The target is a malectin-like domain-containing protein from apricot (Prunus armeniaca), possibly just one domain of it: MQIKDPSDYWSGYPSDDFDRIWDAVEVGNGLVKVTTDAQTIDTSVPDEPPVAAFQYGITTSKTSEAILLVTDLPPVEVPIYIIMYFSEVNELDSTQTRSFEIYINGKSHFDPIVPVYGSVVEMSITNISASSNTSFSLVATSDSTLPPLINAMEVYYVSGPITDGTESKDGW

The starting design is a 75-residue minibinder: GPPPRRYRLAERKRVDGDGNVVYTLEIVDENDRVLYALSVIIRSDMSDATVARAEAYLDRVRARMLELIAELDAQ

This is the structural model for those sequences.
């Protein structure tokens, strides 16, 4: 069994068997790559992500800075299915809180996410439509002392037959 | 009578051979389609503080999923 960089996968949705698109989080302006200090990370959440996805996380340098999630979606709205994976990279002390919300086109759609040290929080969302113009961001809650953090994201969408074999990516 | 319930909270707990626990909370519609899901792993070797933090988080998510279900059923 080979475990690959998430960006090496290609998938279709909803017309085929379960396929998975892994997109590496791209480090850019304002984004900081952090390495987990956990010796053990159990990845046995329902979609069974590879352990390699949790060696690094992407955060921002300031709590007030959002993570803008880059997707490789077509310019027209299509039904999508998102899976996001979170793992806290350091064991927090009593003065620290990491809590953030997922915003889609500026509206919060879910309860705040609180990553767990040395394990995985998996969040999945169906029944939404998005395009290349849809914004996805992670924004710290007002009570958070730490910025948002994410390890990996998969986006599944309806696509036609793939004629050139190119891997599909959500840009990170 | 009251309108039929169209949505429910499904909650699952799985324990592996090392004592690690996977909790899964789902909002499921009347056709057994999962709309929203959250899973959290609690490892057997976590500190008490980390476990307490994770359990408090699961409680908040459960409460909010029940609120969302009530809103969805009221539509």
């Amino acid at each position: 069994m080979q475990i690959k960089d998430p960006s090496d996968y290609w998938s279709g949705y909803p017309s085929d068997d379960f396929d998975r698109i892994w997109d590496a989080v791209e480090v850019g302006n304002g984004l900081v790559k952090v390495t987990t200090d956990a010796q053990t990370i159990d990845t046995s959440v329902p979609d069974e992500p590879p352990v390699a996805a949790f060696q690094y996380g992407i955060t921002t340098s300031k709590t007030s800075e959002a993570i803008l999630l880059v997707t490789d979606l077509p310019p027209v709205e299509v039904p999508i299915y998102i899976i996001m994976y979170f793992s806290e990279v350091n064991e927090l002390d009593s003065t620290q809180t990491r809590s953030f919300e997922i915003y889609i086109n500026g509206k919060s759609h879910f309860d705040p996410i609180v990553p767990v040290y040395g394990s995985v929080v998996e969040m999945s969302i169906t029944n939404i439509s998005a395009s290349s113009n849809t914004s996805f961001s992670l924004v710290a809650t007002s009570d958070s002392t730490l910025p948002p953090l994410i390890n990996a994201m998969e986006v599944y969408y309806v696509s036609g037959p793939i004629t050139d074999g190119t891997e599909s990516k959500d840009g990170w | 009578g009251p309108p039929p319930r169209r949505y429910r909270l499904a909650e699952r707990k799985r324990v592996d051979g090392d004592g690690n626990v996977v909790y899964t909370l789902e909002i499921v519609d009347e056709n057994d389609r999962v709309l929203y899901a959250l899973s959290v792993i609690i490892r057997s070797d976590m500190s008490d503080a980390t476990v307490a933090r994770a359990e408090a988080y699961l409680d908040r998510v459960r409460a909010r999923m029940l609120e969302l279900i009530a809103e969805l059923d009221a539509q």

The binder lays its third strand alongside the target strand running from Val120 to Ile125, pairing backbone to backbone. Its first two strands reach the target loop around Asp42 and Ser44, while its helix crosses loops bearing Leu92, Asp111 and Val114. Every structure and change in binding described here comes from computer prediction, with nothing measured at the bench. Each mutant is built on the current lead, the best design so far, and compared with it.

## Position 20

What does Asn20→Asp do in the binder's second strand? The mutant is expected to be a much weaker binder. Asn20 forms a hydrogen bond with target Asp42, whereas the mutant finds no reliable placement. Trading a neutral amide for a carboxylate probably sets two negative charges against each other. The starting design remains the lead.

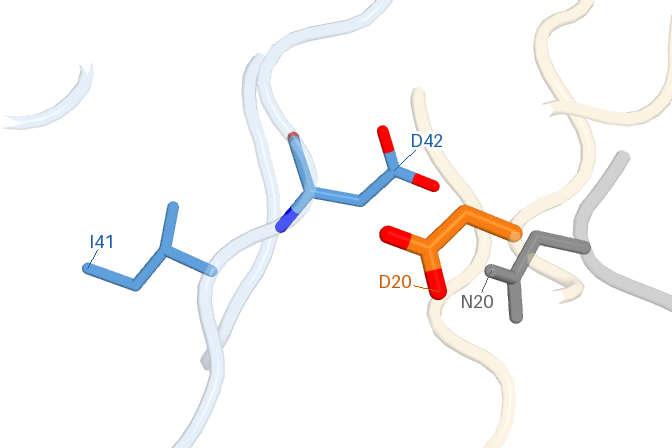
Asn20→Asp, overlaid on the earlier design's pose near target Ile41 and Asp42, with the old side chain gray, the new one orange and target residues blue. The close-ups each come from a single predicted structure, whose polar contacts are dashed; some don't hold up in repeat predictions, and the text doesn't count them.

## Positions 18 and 57

How does the binder fare with Asp18→Lys in a loop and Tyr57→Gln in the helix? A stronger binder is expected, and both substitutions are carried forward. Neither residue at 18 touches the target steadily. Tyr57 rests on target Ile113, Val114 and Val121; Gln57 keeps only Val114 but hydrogen-bonds to its backbone. Binder Arg60 also gains a salt bridge with target Asp111. The slimmer side chain may let the helix settle, though neither substitution is tested alone.

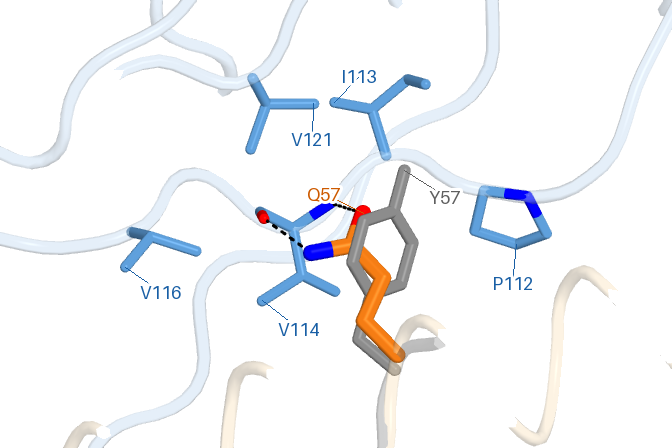
Tyr57→Gln beside target Ile113, Val114, Val116 and Val121.

## Position 60

What follows from Arg60→Pro in the helix? Expect a far weaker binder, so the lead stands. Arg60 pairs with target Asp111, and with proline the complex cannot be placed with confidence. Proline removes the charge and lacks the backbone NH a helix needs, either of which could matter.

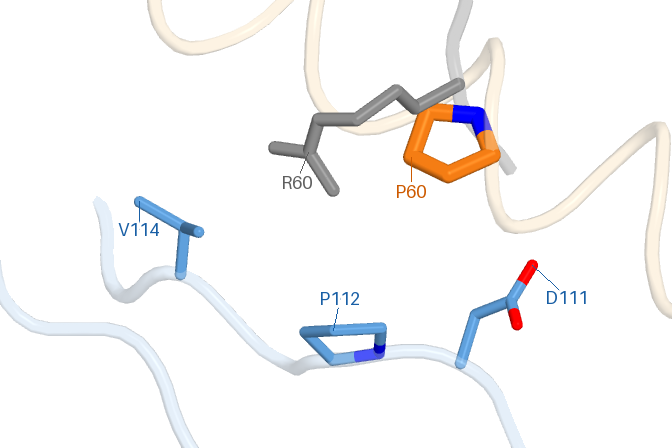
Arg60→Pro near target Asp111, Pro112 and Val114.

## Positions 20 and 38

What about Asn20→His together with Leu38→Gln in the third strand? This pair is expected to be a weaker binder and is dropped. His20 preserves the hydrogen bond to target Asp42. Leu38 lies against target Val121 and Met123; Gln38 gives up Met123 and hydrogen-bonds to target Asp111, which loses its salt bridge with binder Arg60. A polar group may suit this greasy patch poorly, but His20 could share the blame.

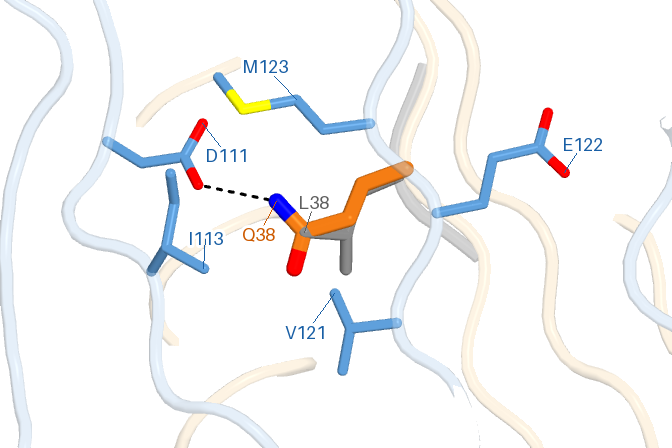
Leu38→Gln among target Asp111, Val121 and Met123.

## Position 22

How does the second strand respond to Val22→Trp? The result is expected to be a much weaker binder, and valine stays. Both side chains touch target Ser44, but binder Arg14 and Asn20 lose their hydrogen bonds to target Ser44 and Asp42. The bulky ring seems to pry its neighbors off that loop.

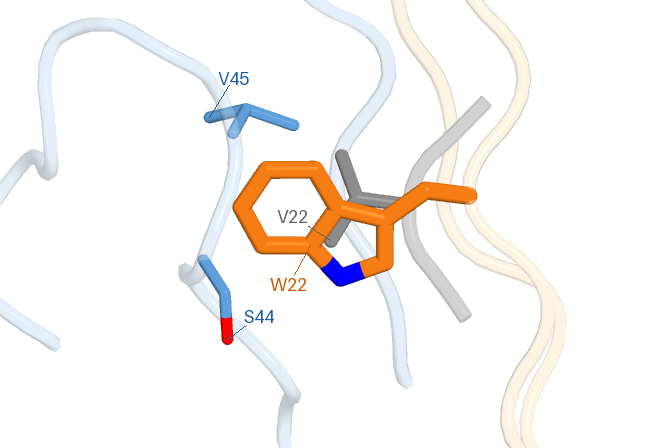
Val22→Trp next to target Ser44 and Val45.

## Positions 16 and 53

What happens with Asp16→Ser in the first strand and Arg53→Tyr in the helix? The prediction is for a far weaker binder, leaving the lead unchanged. Asp16 hydrogen-bonds to target Ser44, despite lying near the like-charged Asp42, and Arg53 bonds to the backbone of target Leu92 and Asp93. The mutant has no dependable pose, so the two effects cannot be separated.

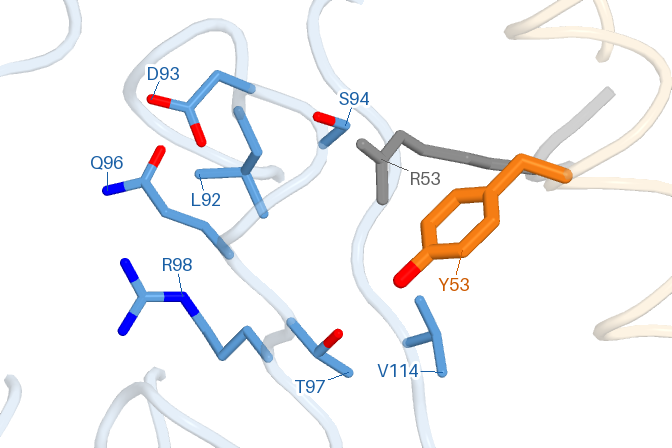
Arg53→Tyr by target Leu92, Asp93 and Gln96.

## Positions 38 and 53

And if Arg53→Tyr comes with Leu38→Phe? Again a much weaker binder is expected, and neither is kept. No trustworthy complex emerges. Phenylalanine might crowd target Val121 and Met123, where leucine fits. Tyr53 is common to both failed pairs, which makes it a suspect without proving the case.

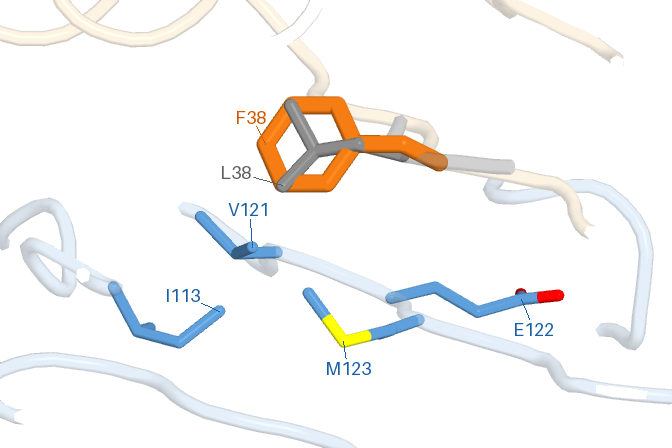
Leu38→Phe facing target Ile113, Val121 and Met123.

## Positions 37 and 54

What do two added hydroxyls, Ala37→Ser in the third strand and Ala54→Ser in the helix, bring? They are expected to make a weaker binder and are set aside. Residue 37 pairs with the backbone of target Ser124 either way. Ala54 sits against target Val116, which Ser54 only grazes, and binder Arg53 slips off target Leu92. The loss may lie in this loosened packing along the helix.

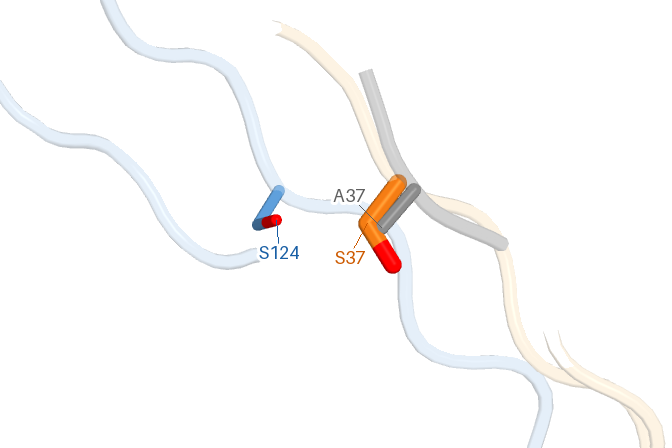
Ala37→Ser alongside target Ser124.

## Position 49

What is the effect of Ala49→Arg, early in the helix? This mutant is expected to be a stronger binder and becomes the current lead. Alanine makes no lasting contact, while arginine reaches target Asp93. Its length and positive charge plausibly suit this acidic loop, although no salt bridge appears.

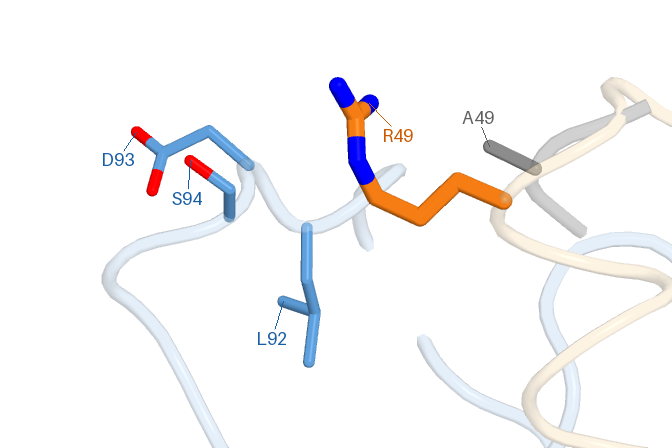
Ala49→Arg near target Leu92, Asp93 and Ser94.

## Positions 37 and 53

How does Ala37→Ser do when paired with Arg53→Glu? A stronger binder is expected, and both join the lead. Ser37 keeps the backbone pairing with target Ser124, while Glu53 abandons arginine's contacts with target Leu92, Asp93 and Gln96. The new contacts lie elsewhere: binder Tyr36 shifts from target Ile125 to Met123 and Trp172, and binder Arg64 bonds to the backbone of target His109. The binder appears to reseat itself, for reasons the substituted residues' contacts do not reveal.

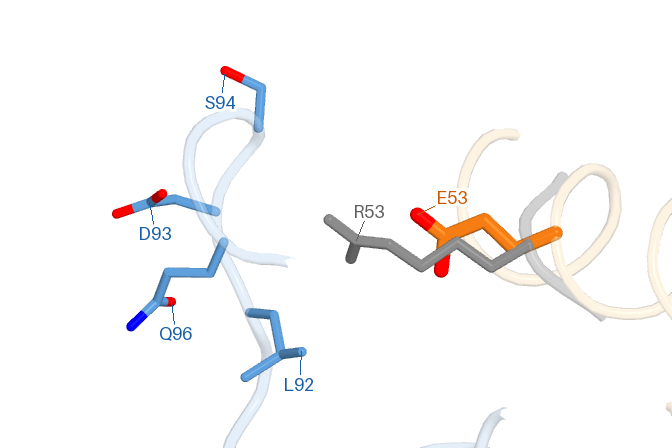
Arg53→Glu by target Leu92, Asp93 and Gln96.

## Position 36

What does Tyr36→Glu do to the third strand? It is expected to give a much weaker binder, so tyrosine stays. The ring nestles against target Phe110, Met123 and Trp172, whereas glutamate just brushes target His109 and Ser124. Binder Leu68 loses target Trp172 too, suggesting that the ring organizes a hydrophobic cluster.

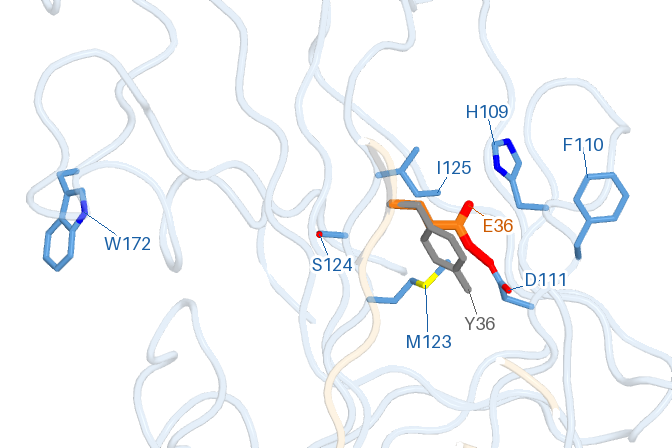
Tyr36→Glu amid target His109, Phe110, Met123, Ser124 and Trp172.

## Position 37

What if Ser37→Ala restores the original residue? The mutant is expected to be a far weaker binder, and serine is retained. Backbone pairing with target Ser124 survives, but binder Tyr36 leaves target Trp172 and binder Arg64 loses target His109. This single change shows that Ser37 matters alongside Glu53, perhaps by favoring the reseated pose; its own contacts offer no explanation.

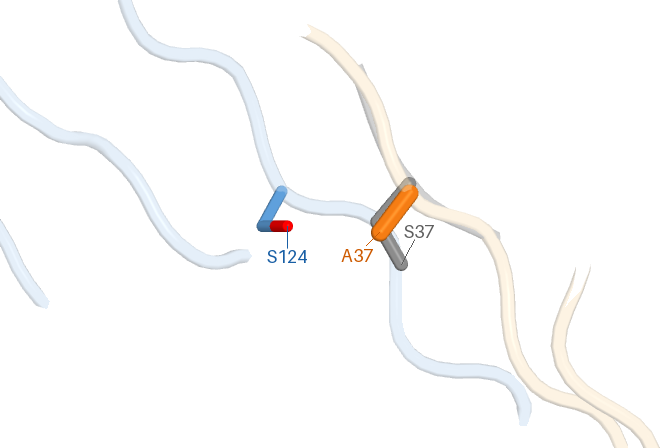
Ser37→Ala alongside target Ser124.

## Positions 36 and 50

How does Tyr36→Glu behave in company with Thr50→Glu in the helix? Expect a weaker binder, which leaves the lead in place. Glu36 hydrogen-bonds to target His109 and touches Ile125, but loses the ring's hydrophobic partners. Thr50 only skims target Val116, and Glu50 sits near the like-charged target Glu91. The drop is smaller than with Glu36 alone, and the contacts do not clearly say why.

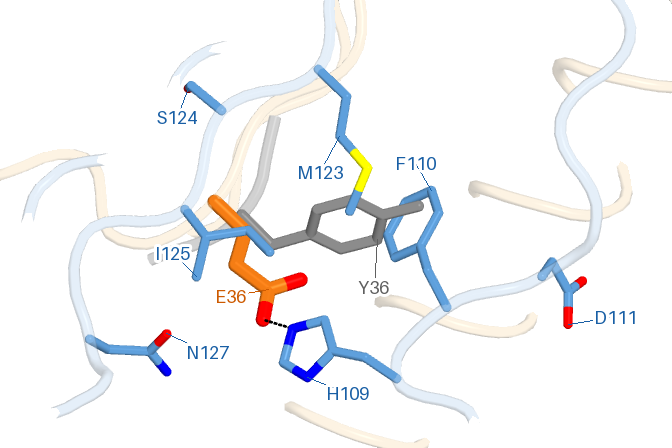
Tyr36→Glu near target His109, Phe110, Met123 and Ile125.

## Position 60

Where does Arg60→His leave the design? It is expected to be a much weaker binder, so arginine remains. Histidine bonds to the backbone of target Asp111 and touches Pro112, but the salt bridge is gone, and binder Tyr36 loses target Met123 and Trp172. Like proline, the short and mostly neutral histidine apparently cannot replace a long positive side chain.

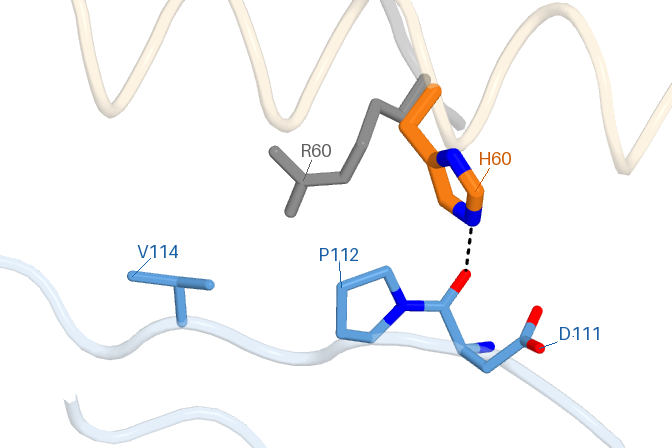
Arg60→His near target Asp111, Pro112 and Val114.

## Positions 16 and 57

What comes of combining Asp16→Ser with Gln57→Glu? A far weaker binder is expected, and both are discarded. No convincing pose is found. Glutamine's amide can donate a hydrogen bond to the backbone of target Val114, which a charged glutamate cannot. Yet removing Asp16, the partner of target Ser44, now figures in two failed pairs, so either change could be responsible.

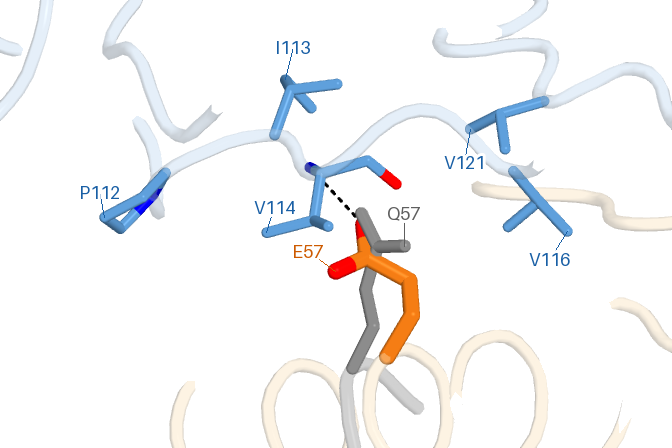
Gln57→Glu beside target Ile113, Val114 and Val116.

## Position 36

How does a positive charge, Tyr36→Arg, compare? This too is expected to be a much weaker binder and is not adopted. Arginine touches target Phe110 and Ile125 and bonds to the backbone of Thr126, but misses Met123 and Trp172. The salt bridge from binder Arg60 to target Asp111 also breaks. Since both charges fare poorly, the aromatic ring is probably what counts.

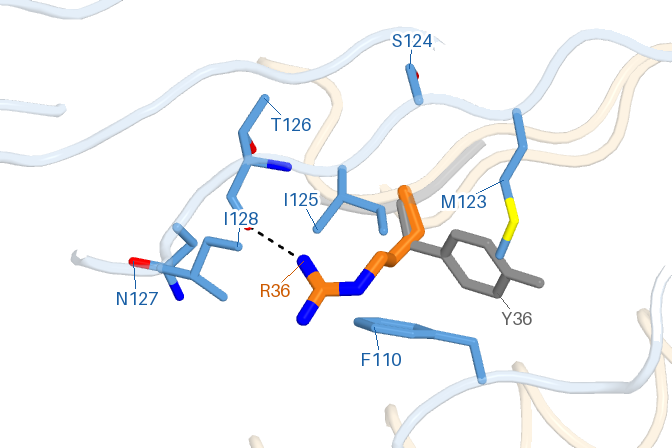
Tyr36→Arg among target Phe110, Met123, Ile125 and Thr126.

## What this target wants

The best design carries Asp18→Lys, Ala37→Ser, Ala49→Arg, Arg53→Glu and Tyr57→Gln. It is expected to be a much stronger binder than the start, with a confidently modelled interface.

Its sequence is: GPPPRRYRLAERKRVDGKGNVVYTLEIVDENDRVLYSLSVIIRSDMSDRTVAEAEAQLDRVRARMLELIAELDAQ

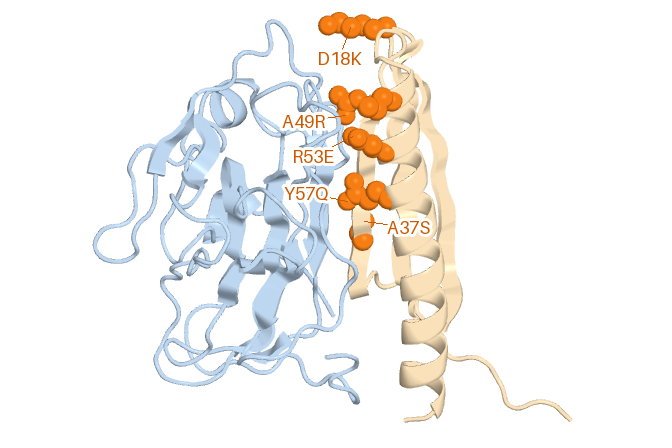
The final complex, with the target pale blue, the binder pale orange and side chains that differ from the start as orange spheres.

The predictions favor a binder strand, residues 35 to 41, paired with the target's Val120 to Thr126. On it they favor aromatic Tyr36 against target Phe110, Met123 and Trp172, serine at 37 when Glu53 is present, and, less certainly, leucine at 38 over target Val121.

Along the helix they favor long, positive side chains at 49, by the target's Leu92 and Asp93, and at 60, facing Asp111. A neutral amide at 57 and alanine at 54 also appear suitable, though these are only tested in pairs. At the target's Asp42 and Ser44, the preferred binder residues are neutral Asn20, compact Val22 and possibly Asp16.

The predictions argue against a negative charge at 20, bulk at 22, either charge at 36, and proline or histidine at 60. Tyrosine at 53 is suspect as well.